The target is a jacalin-type lectin domain-containing protein from Fagaceae.

Target sequence: MEEFLTVGLWGGEGGDRWSFVENNGGIIGMEIVHGSGIDSISFKCGDEYGVLQHSRKVGGTGGTKTDKIKLEVSKEFLVCIAGFCGPVKGSNSFKALRCITFYKNKAKYGPYGVEIGHAFTSSVASGKVVGFHGRSGVYLDAIGVHMEYF

Starting minibinder sequence: MIRVELVIPFPEIKSLKDGQELELRVEDDDGVELVIKVRKDGDKITLNFQYSADGETQTSTVTLKKKKDKPIVLKQVAEINGKKFEVEVVIR

Modelled complex:
Amino acid sequence: MEEFLTVGLWGGEGGDRWSFVENNGGIIGMEIVHGSGIDSISFKCGDEYGVLQHSRKVGGTGGTKTDKIKLEVSKEFLVCIAGFCGPVKGSNSFKALRCITFYKNKAKYGPYGVEIGHAFTSSVASGKVVGFHGRSGVYLDAIGVHMEYF
Amino acid sequence: MIRVELVIPFPEIKSLKDGQELELRVEDDDGVELVIKVRKDGDKITLNFQYSADGETQTSTVTLKKKKDKPIVLKQVAEINGKKFEVEVVIR
């Protein structure tokens, strides 16, 4: 039996709850749409050979920049996320995820979005990200991780 | 900066009844505060981290089930308005 940890959330309380876990770290890529915050993330989920099987999008349809991340199956996995969360345009009380960085061992993808608000880092001394959870609507309101502890 | 290293004996967590919590609170002279609360619901352990500075608060939650005898090491880093928190919790 694997030991799982669920860590989070970072962001705000708007939007609707979502959660998923991909077996064997089957996240093979991500497409991040962002601007003044994180508008959406499309998680690319593949099989053991790295062949794309499905995509899962969280968030909305806005944003001005698109960045793509590819993870080499069986050789690369995420170990933590870091970012910023805080108020967004139009409300000093409406918080959301403003910025996210994805970490591999000694390498990173990001930052994406804007580094405004409260900084956070998820970390577990020995583990890998096997899924994500959060809240989303017009934006990616909040995010956290599901971890497999080694 | 608040830097906390906390070791929690797993038997102490196992002895918690529903509704009981273990709590650690650390505060400096400037009102920078960390509160860690630990509770159990069946075999699920929940740790809640509350980081506060300058009247602002950030929280995160870790939920887990401890199945192996080896220690679980949790590390979190947070920052509010330039005030940093480095937290390590070991469950053994």

All structures and mutation effects are computed predictions, not experimental measurements.

The first design introduces Q58R/L64I/Q76G into the starting binder. Gln58 rests on target Trp10 and hydrogen-bonds to the target's Ala119 backbone, Leu64 contacts target Leu5, and Gln76 grazes target Val7, Thr121 and Ser123. The design is predicted to bind far worse, and no reliable complex emerges. Arginine may be repelled by target Lys95, and glycine may loosen its strand, but the mutations cannot be judged separately.

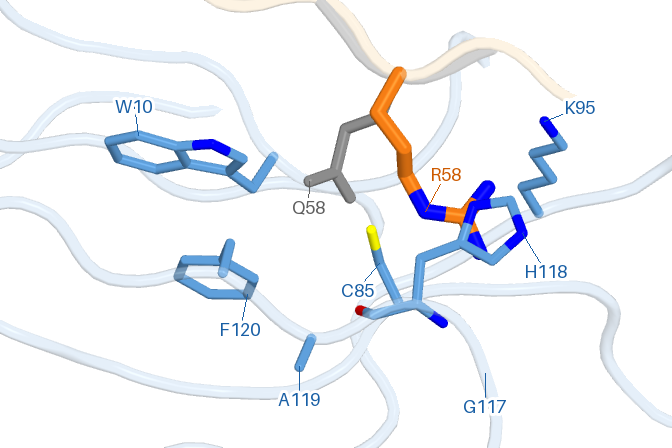
Q58R superimposed on the parent's pose near target Trp10, Lys95, His118 and Ala119, with the old side chain gray, the new one orange and target residues blue. These views use one predicted model apiece and draw its polar contacts as dashes; the discussion ignores those that don't recur across predictions.

T61Q alters a strand residue whose backbone pairs with target Gly8. Predicted binding is about the same, and the parent is retained. Glutamine keeps the hydrogen bond, which probably depends little on the side chain.

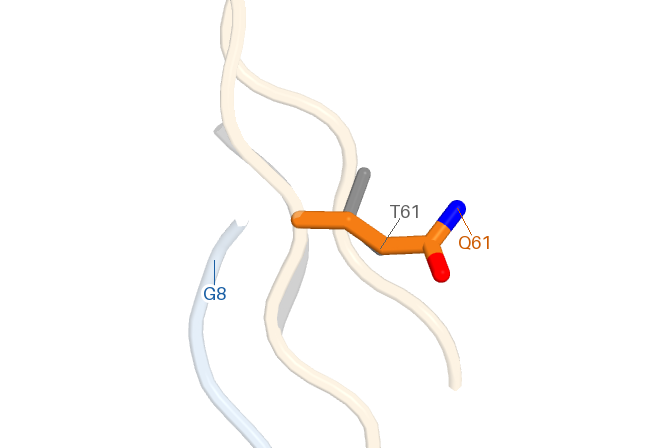
T61Q beside target Gly8.

K67R/K70Y/P71M changes a binder loop in which Lys67 and Pro71 make backbone hydrogen bonds to target Glu3 and Tyr149, respectively, and Lys70 bonds to the backbone of target Phe150. This design is predicted to bind worse. Arg67 and Met71 keep their bonds, but Tyr70 only brushes target Met1. Losing the lysine's bond may outweigh contacts gained elsewhere, although that mutation is not isolated.

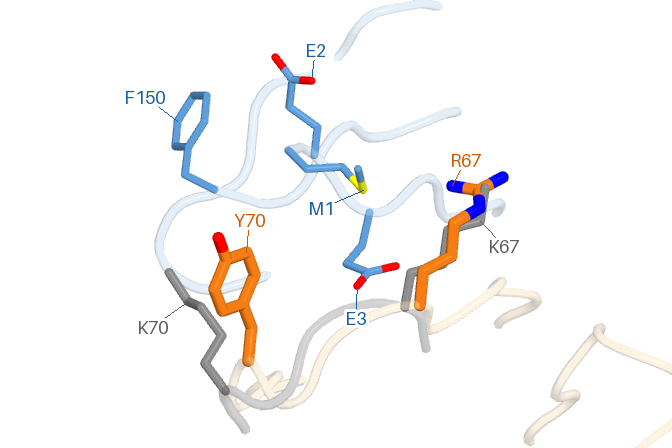
K67R/K70Y with target Met1, Glu2, Glu3 and Phe150.

L74V shortens a strand residue in marginal contact with target Leu5. Predicted binding is worse than the parent's. Valine makes the same faint contact, so the contacts do not explain the loss.

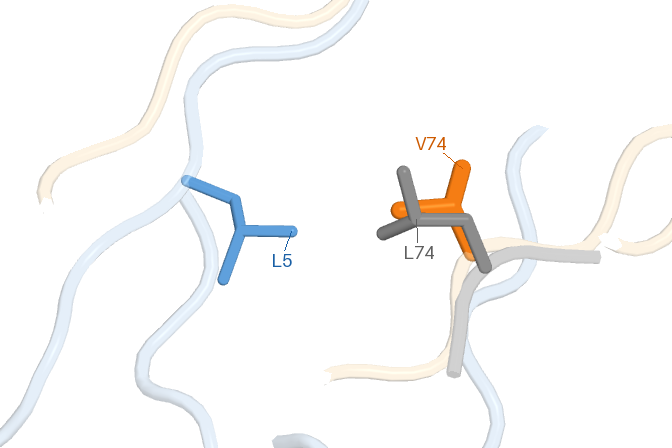
L74V beside target Leu5.

L74A trims the same leucine, near target Leu5, to a methyl side chain. The design is predicted to bind worse. Ala74 grazes target Ser123, binder Tyr51 meets target Trp10, and binder Val73 loses its bond to target Tyr149. Leucine's bulk may help position the strand in a way neither smaller residue can.

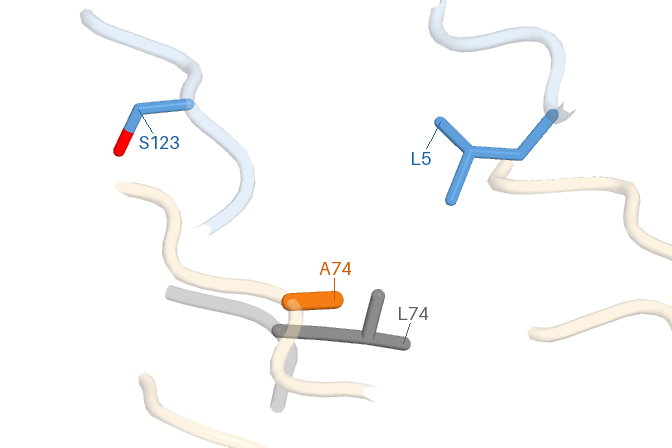
L74A with target Leu5 and Ser123.

P71S/L74R/E79D replaces that leucine along with Pro71 and Glu79, whose backbones bond to target Tyr149 and Ala119. Binding is predicted to be far worse, and the binder cannot be placed with confidence. A charge at hydrophobic position 74, or aspartate's low strand propensity, could be responsible. The starting design remains the parent.

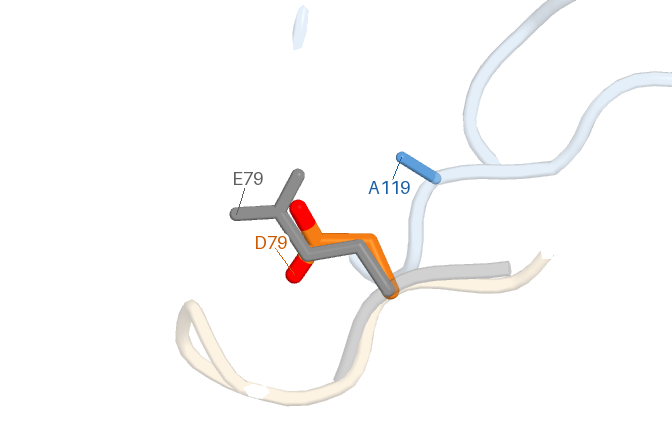
E79D superimposed on the parent's pose beside target Ala119.

Q58D puts an acid in place of the glutamine that touches target Trp10 and Ala119. This design is predicted to bind better and becomes the parent. Asp58 forms a salt bridge with target Lys95 and lies against target His118, hydrogen-bonding to it, while binder Tyr51 and Ala78 settle onto target Trp10. A short carboxylate appears to complement this basic, polar patch.

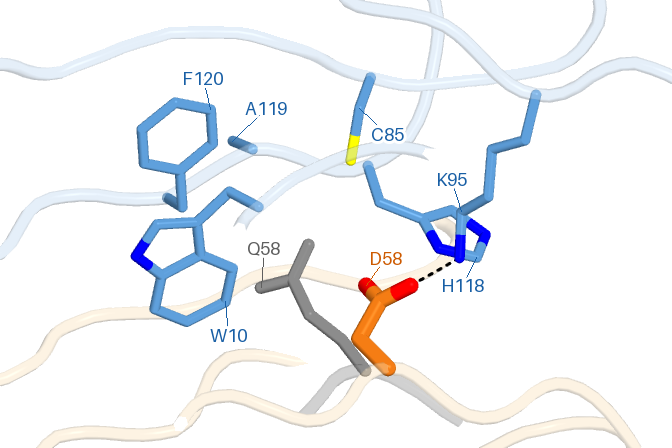
Q58D among target Trp10, Lys95, His118 and Ala119.

I80L moves the branch point of a side chain lying against target His118. The result is worse predicted binding, so Ile80 stays. Leucine still reaches the histidine, but binder Tyr51 and Ala78 leave target Trp10. The β-branched isoleucine may hold the strand in a shape that supports this packing.

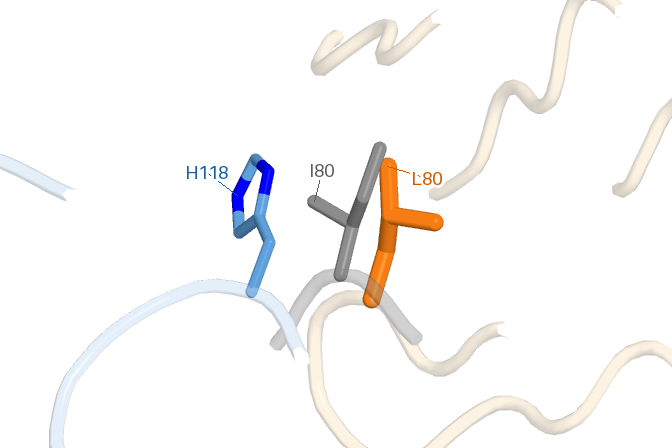
I80L beside target His118.

T57S/K75F/E79I spans two binder strands. Thr57 lightly touches target Lys95, while Lys75 and Glu79 pair through their backbones with target Ser123 and Ala119. The combination is predicted to bind better, and all three mutations are carried forward. Both pairings persist, Phe75 and Ile79 add packing against target Ala125 and Ala119, and the Ser57 backbone bonds to target Lys95. Covering the alanines with nonpolar side chains plausibly helps, though no single mutation can be credited.

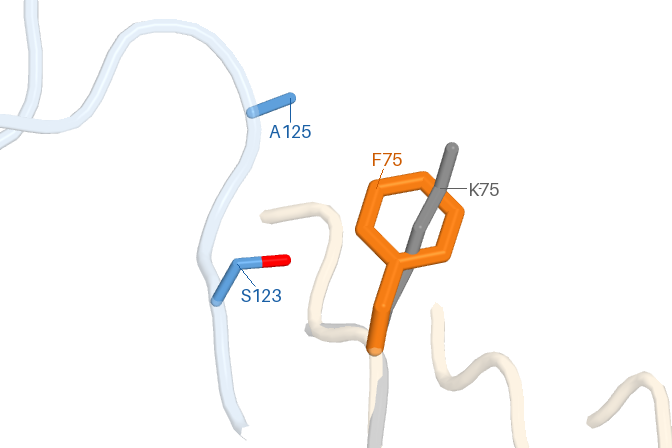
K75F with target Ser123 and Ala125.

N81L places a hydrophobic residue at a loop position that skims target His118. Predicted binding is essentially unchanged, and the mutation is not kept. Binder Gln76 gains a hydrogen bond to target Ser122, but Leu81 remains peripheral and probably buries little surface.

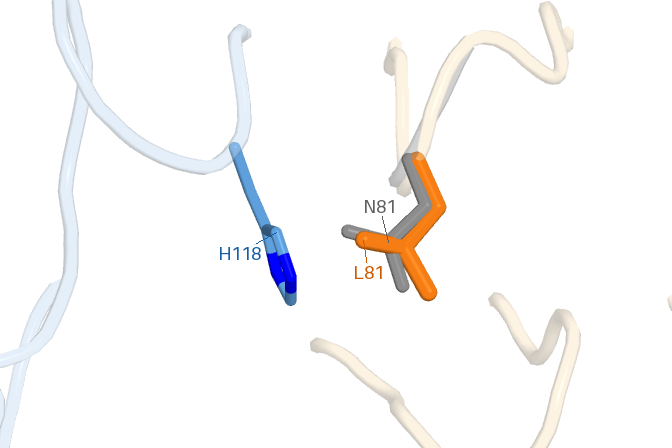
N81L near target His118.

A78V enlarges a strand residue resting on target Trp10. The design is predicted to bind about as well as the parent, which is retained. Valine keeps the contact and binder Gln76 joins it, but binder Tyr51 leaves the ring and Ser60 loses its hydrogen bond to it. These changes may cancel out.

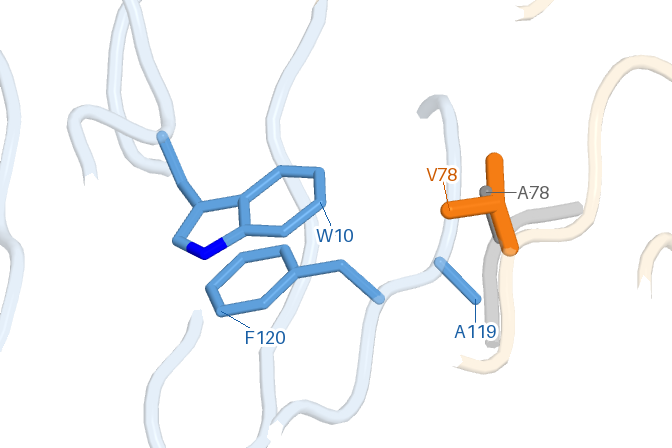
A78V with target Trp10, Ala119 and Phe120.

V77T exchanges a methyl for a hydroxyl where valine meets target Thr121 through both packing and backbone pairing. Better binding is predicted, making this design the parent. Thr77 preserves the pairing and adds hydrogen bonds with that residue's side chain and backbone, while binder Pro71 and Val73 regain bonds to target Tyr149. Threonine likely suits its polar neighbor while keeping the branching that favors a strand.

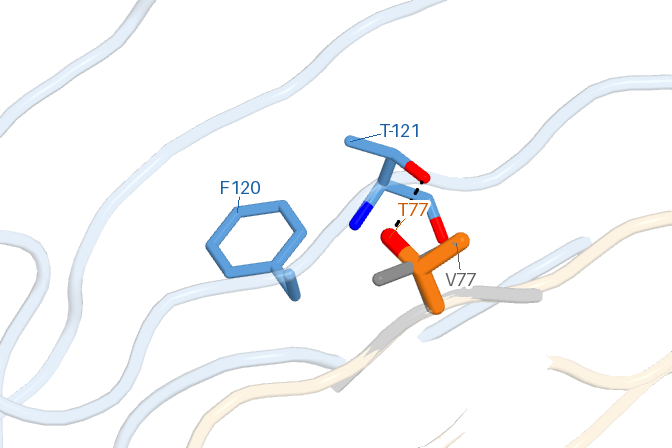
V77T with target Phe120 and Thr121.

In L64F/K68E/V73H, the replaced Leu64 touches target Leu5, Lys68 bonds to target Met1 and Glu3, and Val73 engages target Ala125 and Tyr149. The design is predicted to bind worse and is dropped. Phe64 and His73 still meet target Leu5 and Ala125, but Glu68 has no stable partner, and binder positions 71 and 73 lose their bonds to target Tyr149. Despite some new contacts elsewhere, repulsion between Glu68 and target Glu3 may displace the loop; the other mutations could also contribute.

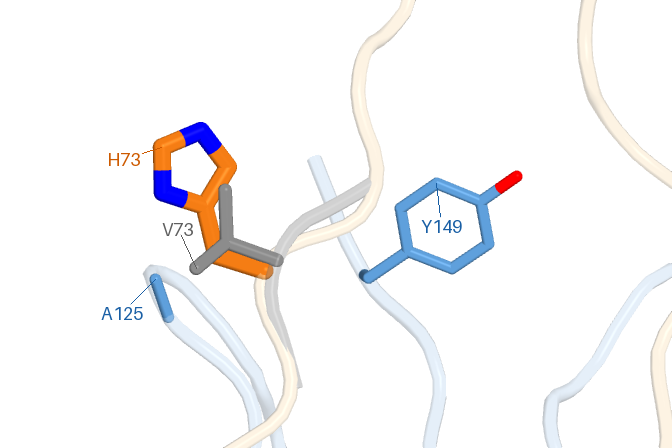
V73H with target Ala125 and Tyr149.

I79L substitutes an isomer for the isoleucine that pairs with and covers target Ala119. Little changes in predicted binding, and Ile79 stays. Leucine makes the same contacts, suggesting that either aliphatic shape serves here.

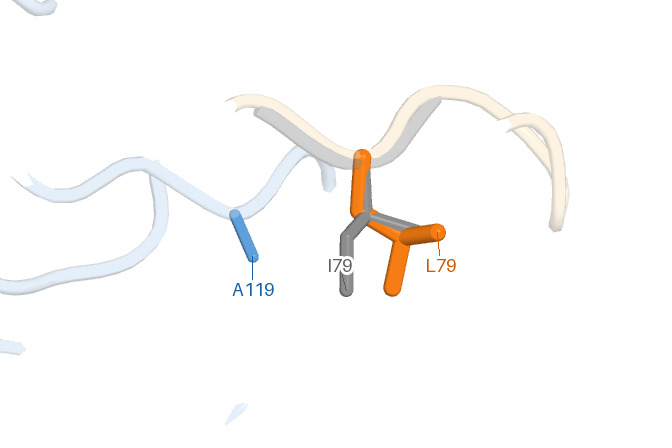
I79L beside target Ala119.

I72F introduces an aromatic ring where isoleucine leans on target Tyr149. The design is predicted to bind much like the parent and is not adopted. Phe72 additionally reaches target Leu5 and Val124, and hydrogen bonds form elsewhere, but packing is lost at binder Lys67, Phe75 and Gln76. The larger side chain seems to trade contacts without net benefit.

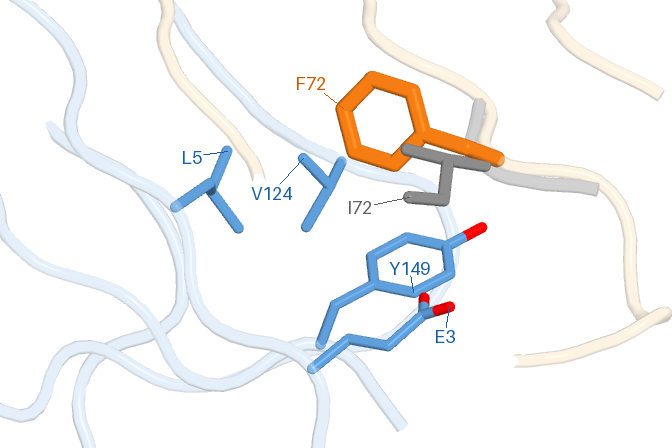
I72F with target Glu3, Leu5, Val124 and Tyr149.

E56M removes the charge from a strand residue that lies against target His118 and hydrogen-bonds to it. No clear change in binding is predicted, so Glu56 remains. Methionine keeps the packing without the bond, which may therefore contribute little.

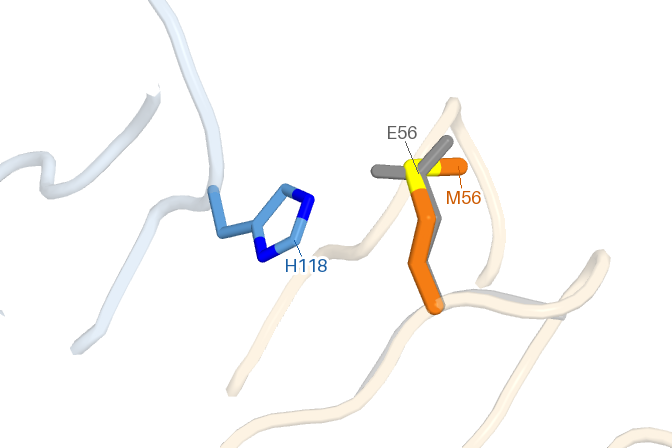
E56M beside target His118.

The best design overall carries T57S/Q58D/K75F/V77T/E79I. It is predicted to bind far better than the starting binder, with a confidently modelled interface.

Final sequence: MIRVELVIPFPEIKSLKDGQELELRVEDDDGVELVIKVRKDGDKITLNFQYSADGESDTSTVTLKKKKDKPIVLFQTAIINGKKFEVEVVIR

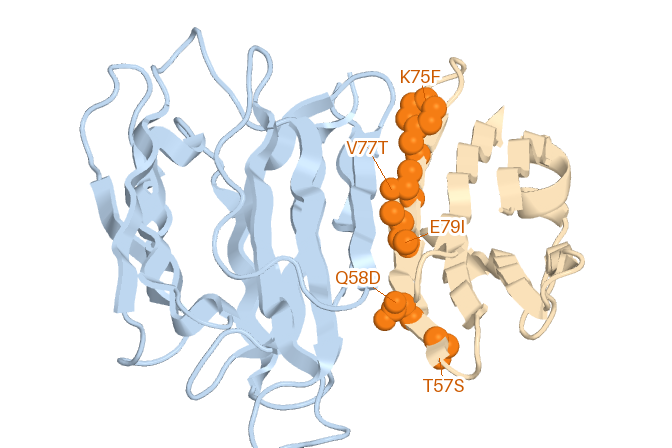
The final complex, with the target pale blue, the binder pale orange and side chains that differ from the start as orange spheres.

The predictions favor a binder that pairs backbones with two target strands: binder positions 61 and 63 with target Gly8 and Thr6, and positions 73, 75, 77 and 79 with target Ala125, Ser123, Thr121 and Ala119. On this framework, they favor a short acid at 58 facing target Lys95 and His118, threonine at 77 opposite target Thr121, and isoleucine over leucine at 80. Nonpolar residues at 75 and 79 cover the target's alanines, although their benefit is seen only together with Ser57. Binder Tyr51, Ser60 and Gln76 pack around target Trp10.

The predictions argue against shrinking binder Leu74. Less certainly, because the evidence comes from combined mutations, they disfavor arginine at 58 or 74, glycine at 76, aspartate at 79, and replacing loop lysines 68 and 70, which reach the ends of the target chain. The substitutions tried at 56, 61, 72, 78 and 81 bring no predicted gain, so added bulk or hydrophobicity alone does not appear to be enough.